# Designing a minibinder against a SocA-like Panacea domain

The target is an antitoxin SocA-like Panacea domain-containing protein from Bacteroidia.

Target sequence: MNDDILKIKAALLYVVSAFEGVDILRTFKILYFANKEHLALYGRPIIKDEFYALQNGPVPSKIYDAVKLAQGKANAFQTDEIKELANSIIAGGEDDLNYVIYGKQAPDMDELSKSDVVCLNKSIAESKDLSFKQLSDKSHDYAWDKAWKLQPASKMDILDIARAAGVSDEMSAYIKEQSEIDAILS

Starting minibinder: MKVKLPKIEPDDSNPEKRWGNLGEILWLLLRANEISEEEYERYRKAIAESGGEKSEESDELIKKYEEARK

Structure prediction before any mutation:
Amino acid sequence: MNDDILKIKAALLYVVSAFEGVDILRTFKILYFANKEHLALYGRPIIKDEFYALQNGPVPSKIYDAVKLAQGKANAFQTDEIKELANSIIAGGEDDLNYVIYGKQAPDMDELSKSDVVCLNKSIAESKDLSFKQLSDKSHDYAWDKAWKLQPASKMDILDIARAAGVSDEMSAYIKEQSEIDAILS
Amino acid sequence: MKVKLPKIEPDDSNPEKRWGNLGEILWLLLRANEISEEEYERYRKAIAESGGEKSEESDELIKKYEEARK
């Protein structure tokens, strides 16, 4: 089992377990904001999912696939990694904009560092009372705007996300080096 | 059951907004497994080359999206 997917599962379950059912948009934005802040503070994201710049803001692709698979969609991706995520949640409802997500198991807290949890808690607290429009608007940051305009269906660049978070040039260089090391080791 | 896809209507008169909407359509079709990775790259390249302007490829992609929504 890929350690990256287990950490994605833990973070996803941590977020959804904080609610009695949470919609898909709020879930994605909470994870994006926590990832962005952790990246800015510590030079690494919490999760290594790929965020894509869509109309309503950043969307994590592996988590998106998992939610669709959990909904029982016949056409969704069904890799072992996506199944691992999907089997951990219940995605209810029949409206693709209003699906409510529940965790089927507790998050594996051994996968989450203290700094991960602090950023997740902060993002949950800041996001829980925001409307759909407020969450969407907040997520249309520099990184989203650049990706949206660069190429159709663009993946958001980690250095652009860091810049949107206001990191120093020194932190940006550090993040670039770590990202290049991760790409070699993958 | 099919993946339920949102309504997206690209504006033919504004290539920049059309660009973004076509990209979203393209991504959603791929994630719904309605197009192959080969088809995805063909459309993505065609949209990028046209700058979001109306083209045979973008018309075809929009038609695929509307069929997938049924």

All structures and binding effects here are predicted by computation, not measured at the bench.

## 1. What does E24G do in the first helix?

Prediction: E24G ranks far worse than the starting design. The binder's Glu24 lies against target Leu54 and Gln55 and hydrogen-bonds to the Gln55 backbone. With glycine, no reliable complex emerges. Losing the side chain probably removes an anchor, and glycine may also loosen the helix.

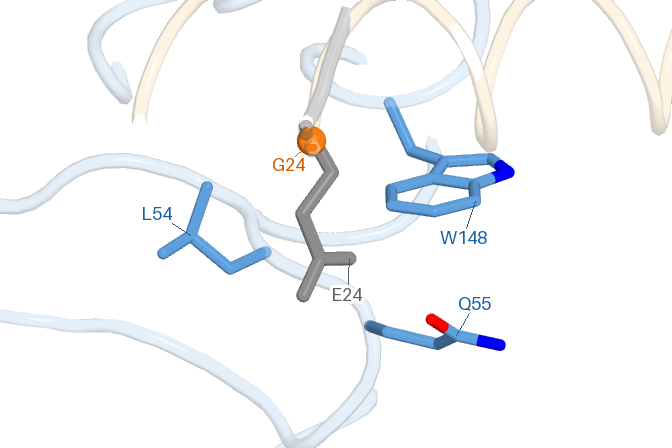
E24G overlaid on the earlier pose near target Leu54, Gln55 and Trp148, with the old side chain gray, the new residue orange and target residues blue. These views use one predicted model apiece and draw its polar contacts as dashes; only those that persist from model to model count as bonds in the text.

## 2. How does M1T affect the N-terminus?

Prediction: M1T increases predicted affinity and becomes the current lead. Met1 only grazes the target loop from Gly72 to Ala74. Thr1 hydrogen-bonds to the Gly72 backbone and makes a main-chain bond with Ala74. A shorter side chain may let the terminus settle against this loop.

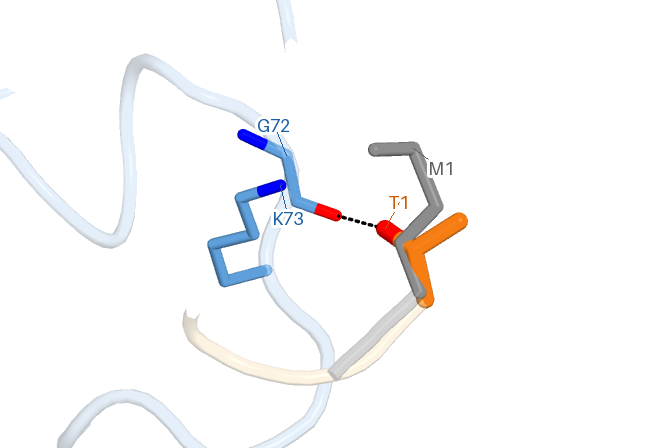
M1T beside target Gly72 and Lys73.

## 3. What happens with W27A?

Prediction: W27A is predicted to destabilize the complex severely. From the first helix, Trp27 presses into a surface formed by target Tyr52, Leu54, Val59, Ser61, Tyr64 and Ala153. The alanine variant has no dependable pose, presumably because a methyl group leaves this largely hydrophobic patch uncovered.

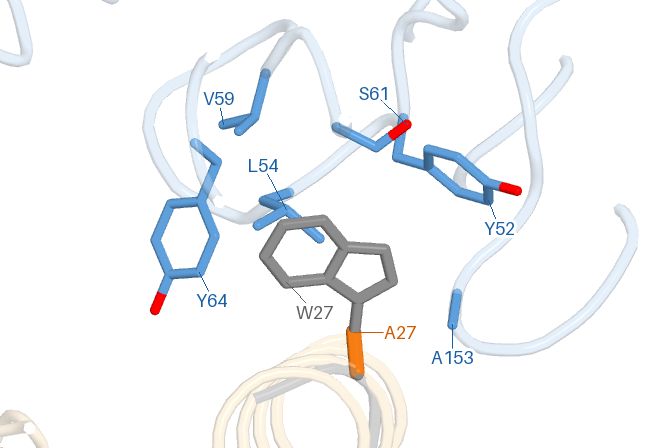
W27A overlaid on the earlier pose, among target Tyr52, Leu54, Val59, Ser61, Tyr64 and Ala153.

## 4. What does P6I change in the N-terminal loop?

Prediction: P6I ranks worse. Pro6 brushes target Leu97, while isoleucine finds no lasting partner. So faint a contact hardly explains the drop.

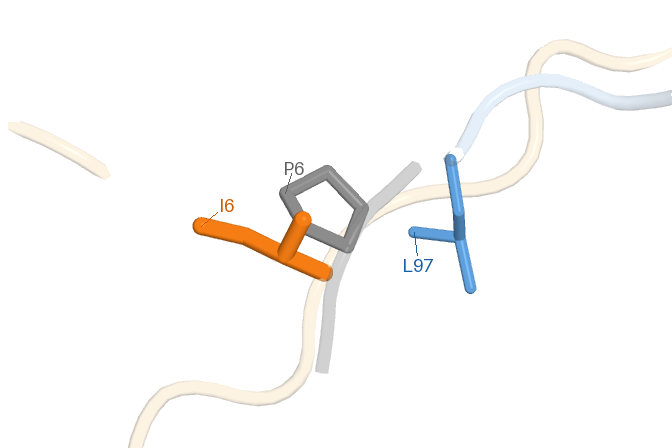
P6I near target Leu97.

## 5. How does Y40F fare in the second helix?

Prediction: With Y40F, predicted affinity decreases sharply. Tyr40 rests on target Ala153, and the phenylalanine variant cannot be placed with confidence. Only a hydroxyl is removed, and it has no evident hydrogen bond to the target, so the contacts leave this result unexplained.

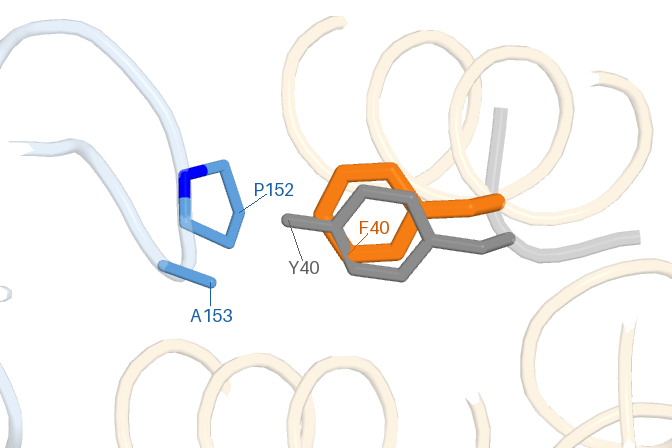
Y40F near target Pro152 and Ala153.

## 6. What is the effect of E16A?

Prediction: E16A ranks far below the current lead. Glu16, in the first helix, makes only glancing contact with target Lys149, yet alanine leaves the binding pose uncertain. Attraction between the opposite charges could contribute, though the contact alone says little.

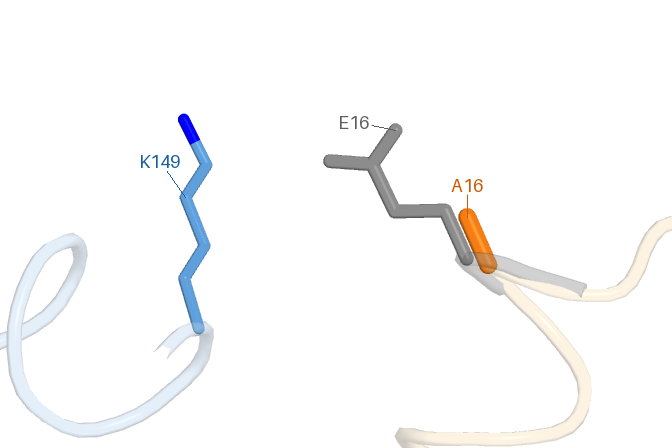
E16A near target Lys149.

## 7. How does W19R alter the interface?

Prediction: W19R is predicted to stabilize the complex and becomes the current lead. In the first helix, Trp19 hydrogen-bonds to the backbone of target Trp148 and leans on Leu150, Gln151 and Pro152. Arg19 keeps the Pro152 contact and bonds to the backbones of Lys149 and Leu150. Its long reach and multiple donors plausibly suit the carbonyls there.

Other contacts shift too. Binder Val3 gains packing and a backbone hydrogen bond with target Asn75, and binder Asn33 moves from Asn75 to Phe77. Binder Tyr40 and Ile47 lose their contacts with Ala153 and Pro152, respectively.

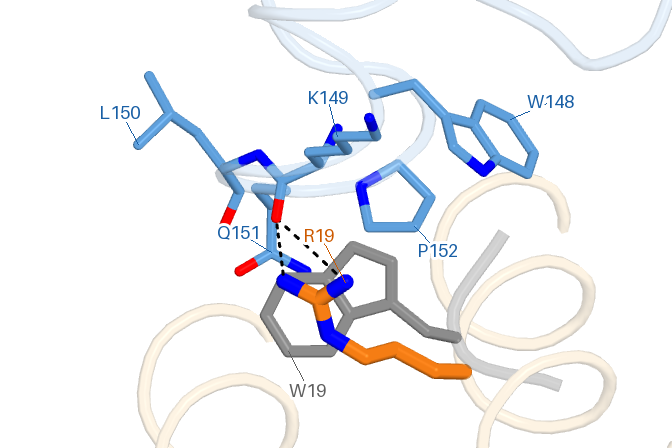
W19R beside target Trp148, Lys149, Leu150, Gln151 and Pro152.

## 8. What does N33Y do between the helices?

Prediction: N33Y causes a large decrease in predicted affinity. The loop residue Asn33 sits against target Phe77, and tyrosine touches both Phe77 and Asn75. The added contact does not explain the loss, though the ring may be too bulky for this turn.

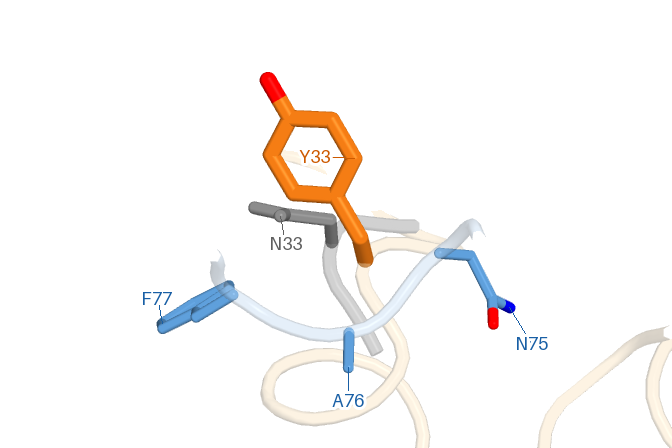
N33Y beside target Asn75, Ala76 and Phe77.

## 9. And N33E at the same position?

Prediction: N33E ranks worse than the current lead. Glu33 trades packing on target Phe77 for Asn75 and Ala76, and hydrogen-bonds to the Ala76 and Phe77 backbones. Meanwhile, binder Val3 gives up Asn75 for Ala74, and binder Asn21 loses its bond to target Gln55. These losses may outweigh the gains. Both replacements are larger than asparagine, suggesting that a compact residue fits best.

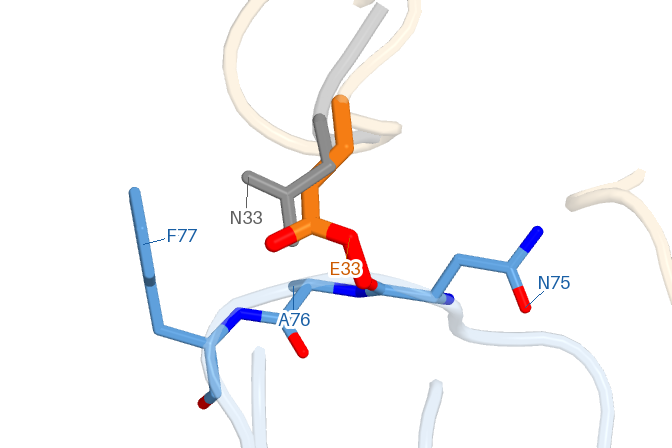
N33E beside target Asn75, Ala76 and Phe77.

## 10. What happens with P6K?

Prediction: P6K leaves the ranking essentially unchanged, and the current lead stays. Pro6 now has no stable partner, and lysine just skims target Asn56. Binder Leu28 gains contact with Tyr64, while Val3 loses Lys68 and Ala32 loses its backbone bond to Asn75. Proline itself seems dispensable, and this exposed position may accommodate a flexible, polar side chain more easily than isoleucine.

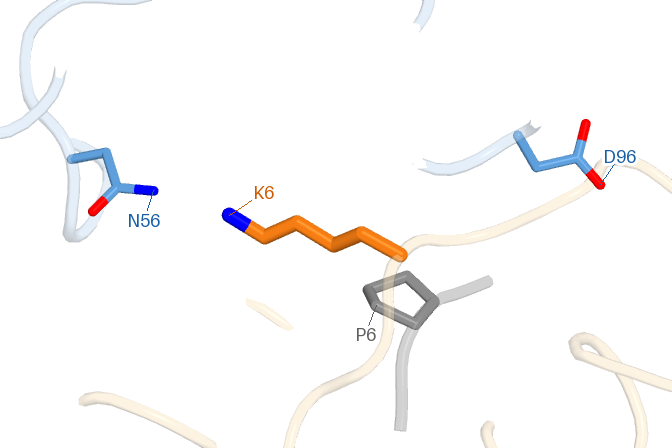
P6K near target Asn56 and Asp96.

## 11. What does the charge reversal K4E do?

Prediction: Predicted affinity holds steady with K4E, which is not kept. In the N-terminal loop, Lys4 lightly touches target Lys68, Lys73, Glu94 and Asp96, whereas Glu4 settles against Lys73. Binder Asn33 gains Asn75, but Thr1 loses its Ala74 bond and Val3 loses both lysines. With both charges nearby, the site may have little preference for either.

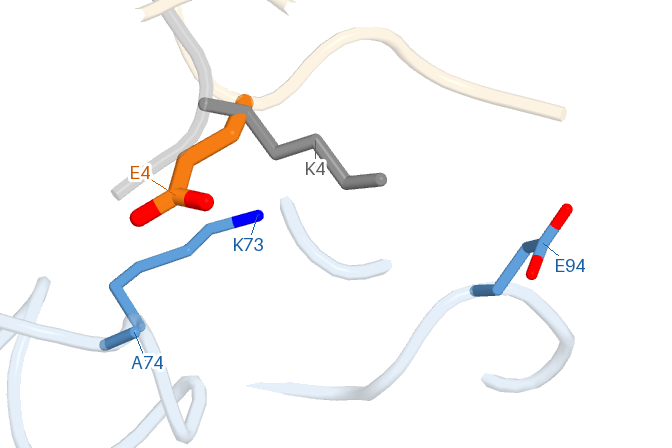
K4E near target Lys73, Ala74 and Glu94.

## 12. How does V3D affect the same loop?

Prediction: V3D ranks about level with the current lead and is set aside. Val3 contacts target Lys68, Lys73, Asn75 and Ala76, and its backbone bonds to Asn75. Aspartate merely grazes Lys73. Binder Thr1 and Ala32 also lose their bonds to Ala74 and Asn75, while Asn33 gains packing on Asn75. The contacts do not show why these losses cost so little, but the nearby lysines may favor a negative charge.

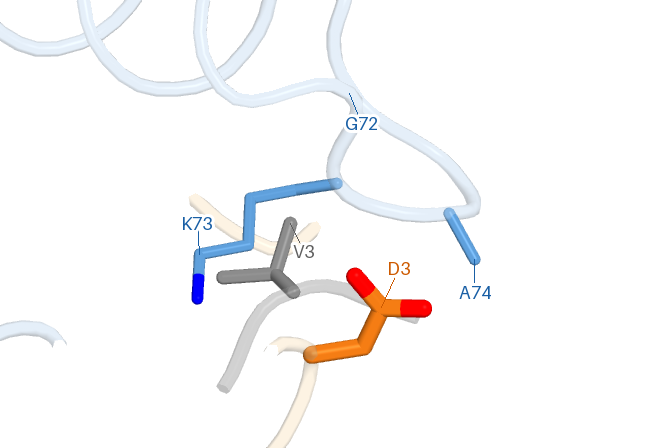
V3D near target Gly72, Lys73 and Ala74, with the old binder overlaid on the new pose.

## 13. What does T1A change?

Prediction: T1A is predicted to be roughly neutral, so Thr1 stays. Its main-chain bond with target Ala74 fades to a light touch with alanine. Binder Arg31 gains a main-chain bond with Ala76, Asn33 shifts from Phe77 to Asn75 and Ala76, and Val3 and Ala32 lose their bonds to Asn75. Threonine's earlier advantage over methionine may owe more to its size than its hydroxyl.

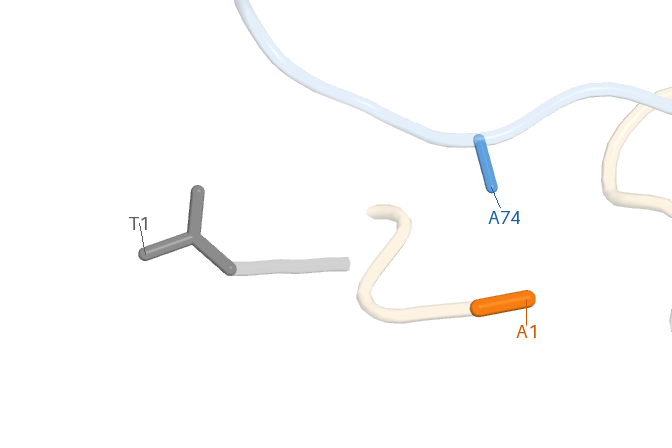
T1A beside target Ala74, with the old binder overlaid on the new pose.

## 14. How does W27Y fare?

Prediction: W27Y ranks much worse. Tryptophan spans the target patch around Tyr52, Leu54, Val59 and Tyr64, but tyrosine, like alanine, yields no trustworthy pose. Being aromatic is apparently not enough, and the breadth and shape of the indole ring probably matter.

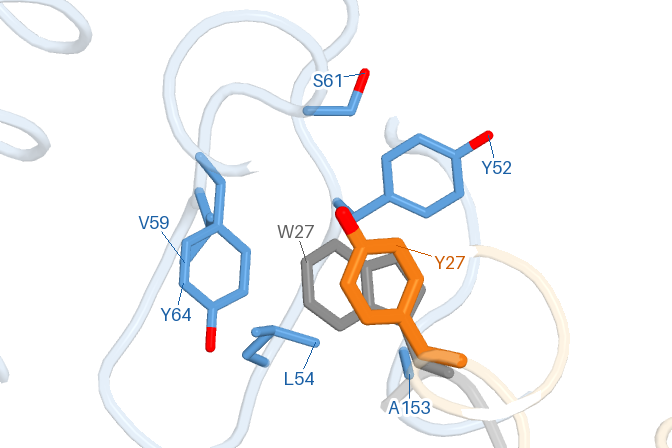
W27Y among target Tyr52, Leu54, Val59, Ser61, Tyr64 and Ala153.

## 15. What is the effect of R31S?

Prediction: R31S is predicted to destabilize the complex greatly. One helical turn beyond Trp27, Arg31 lies along target Tyr64 and Phe77 and forms a salt bridge with Asp65. With serine, the binder has no well-defined placement. A short, neutral side chain likely replaces neither the packing nor the charge pair.

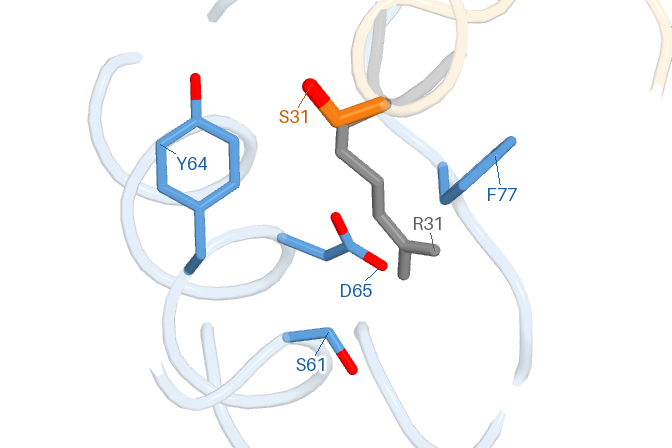
R31S overlaid on the earlier pose near target Ser61, Tyr64, Asp65 and Phe77.

## 16. What does R44L do in the second helix?

Prediction: Predicted affinity decreases with R44L. Both arginine and leucine lie against target Gln151, so the contacts offer no clear cause. Arg44 hydrogen-bonds to Gln151 in the starting design, hinting that a polar side chain suits this neighbor.

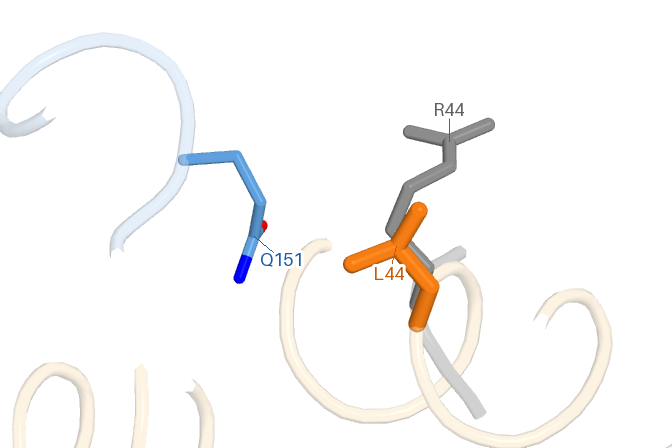
R44L beside target Gln151.

## 17. What happens with V3I?

Prediction: V3I ranks better and becomes the current lead. Like valine, Ile3 contacts target Lys68, Lys73, Asn75 and Ala76 and makes a backbone bond to Asn75. The partners are unchanged, so they do not explain the gain, but the extra carbon may fit more snugly against the lysines' hydrocarbon stems.

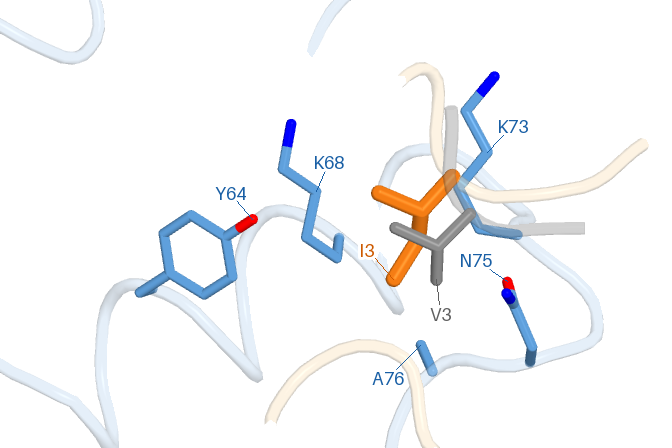
V3I among target Tyr64, Lys68, Lys73, Asn75 and Ala76.

## What the target wants from a binder

The best design is M1T+V3I+W19R. It ranks far better than the start, and its interface is predicted with confidence.

Final sequence: TKIKLPKIEPDDSNPEKRRGNLGEILWLLLRANEISEEEYERYRKAIAESGGEKSEESDELIKKYEEARK

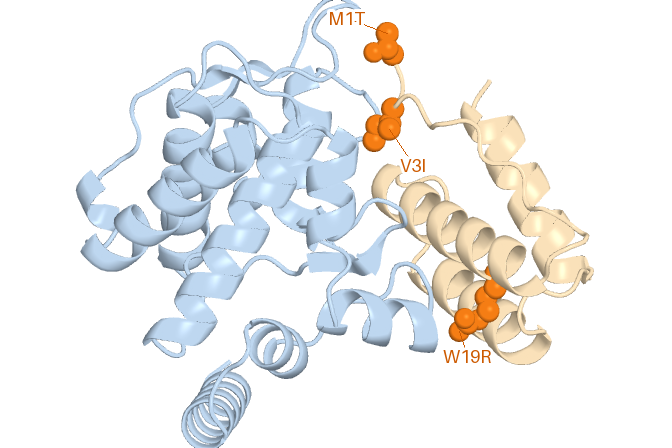
The final complex, with the target pale blue, the binder pale orange and the substituted side chains as orange spheres.

The predictions favor an interface built on the binder's first helix. Trp27 covers the target's hydrophobic patch, Glu24 bonds to the Gln55 backbone, and Arg31 lies on Tyr64 while pairing with Asp65. At position 19, arginine is preferred to tryptophan beside the Lys149 and Leu150 backbones.

Along the target loop from Gly72 to Phe77, they favor a small residue at binder position 1, isoleucine at 3 and compact asparagine at 33. Binder Ala32 and Glu34 add hydrogen bonds to Asn75, though neither is tested by substitution. Position 4 accepts either charge, and position 6 accepts lysine but fares worse with isoleucine.

The predictions argue against shrinking residues 24, 27 or 31, enlarging residue 33, or putting leucine in place of Arg44. They also favor keeping Glu16 and Tyr40: both make few contacts, yet replacing either in the earlier lead costs the binder a reliable pose.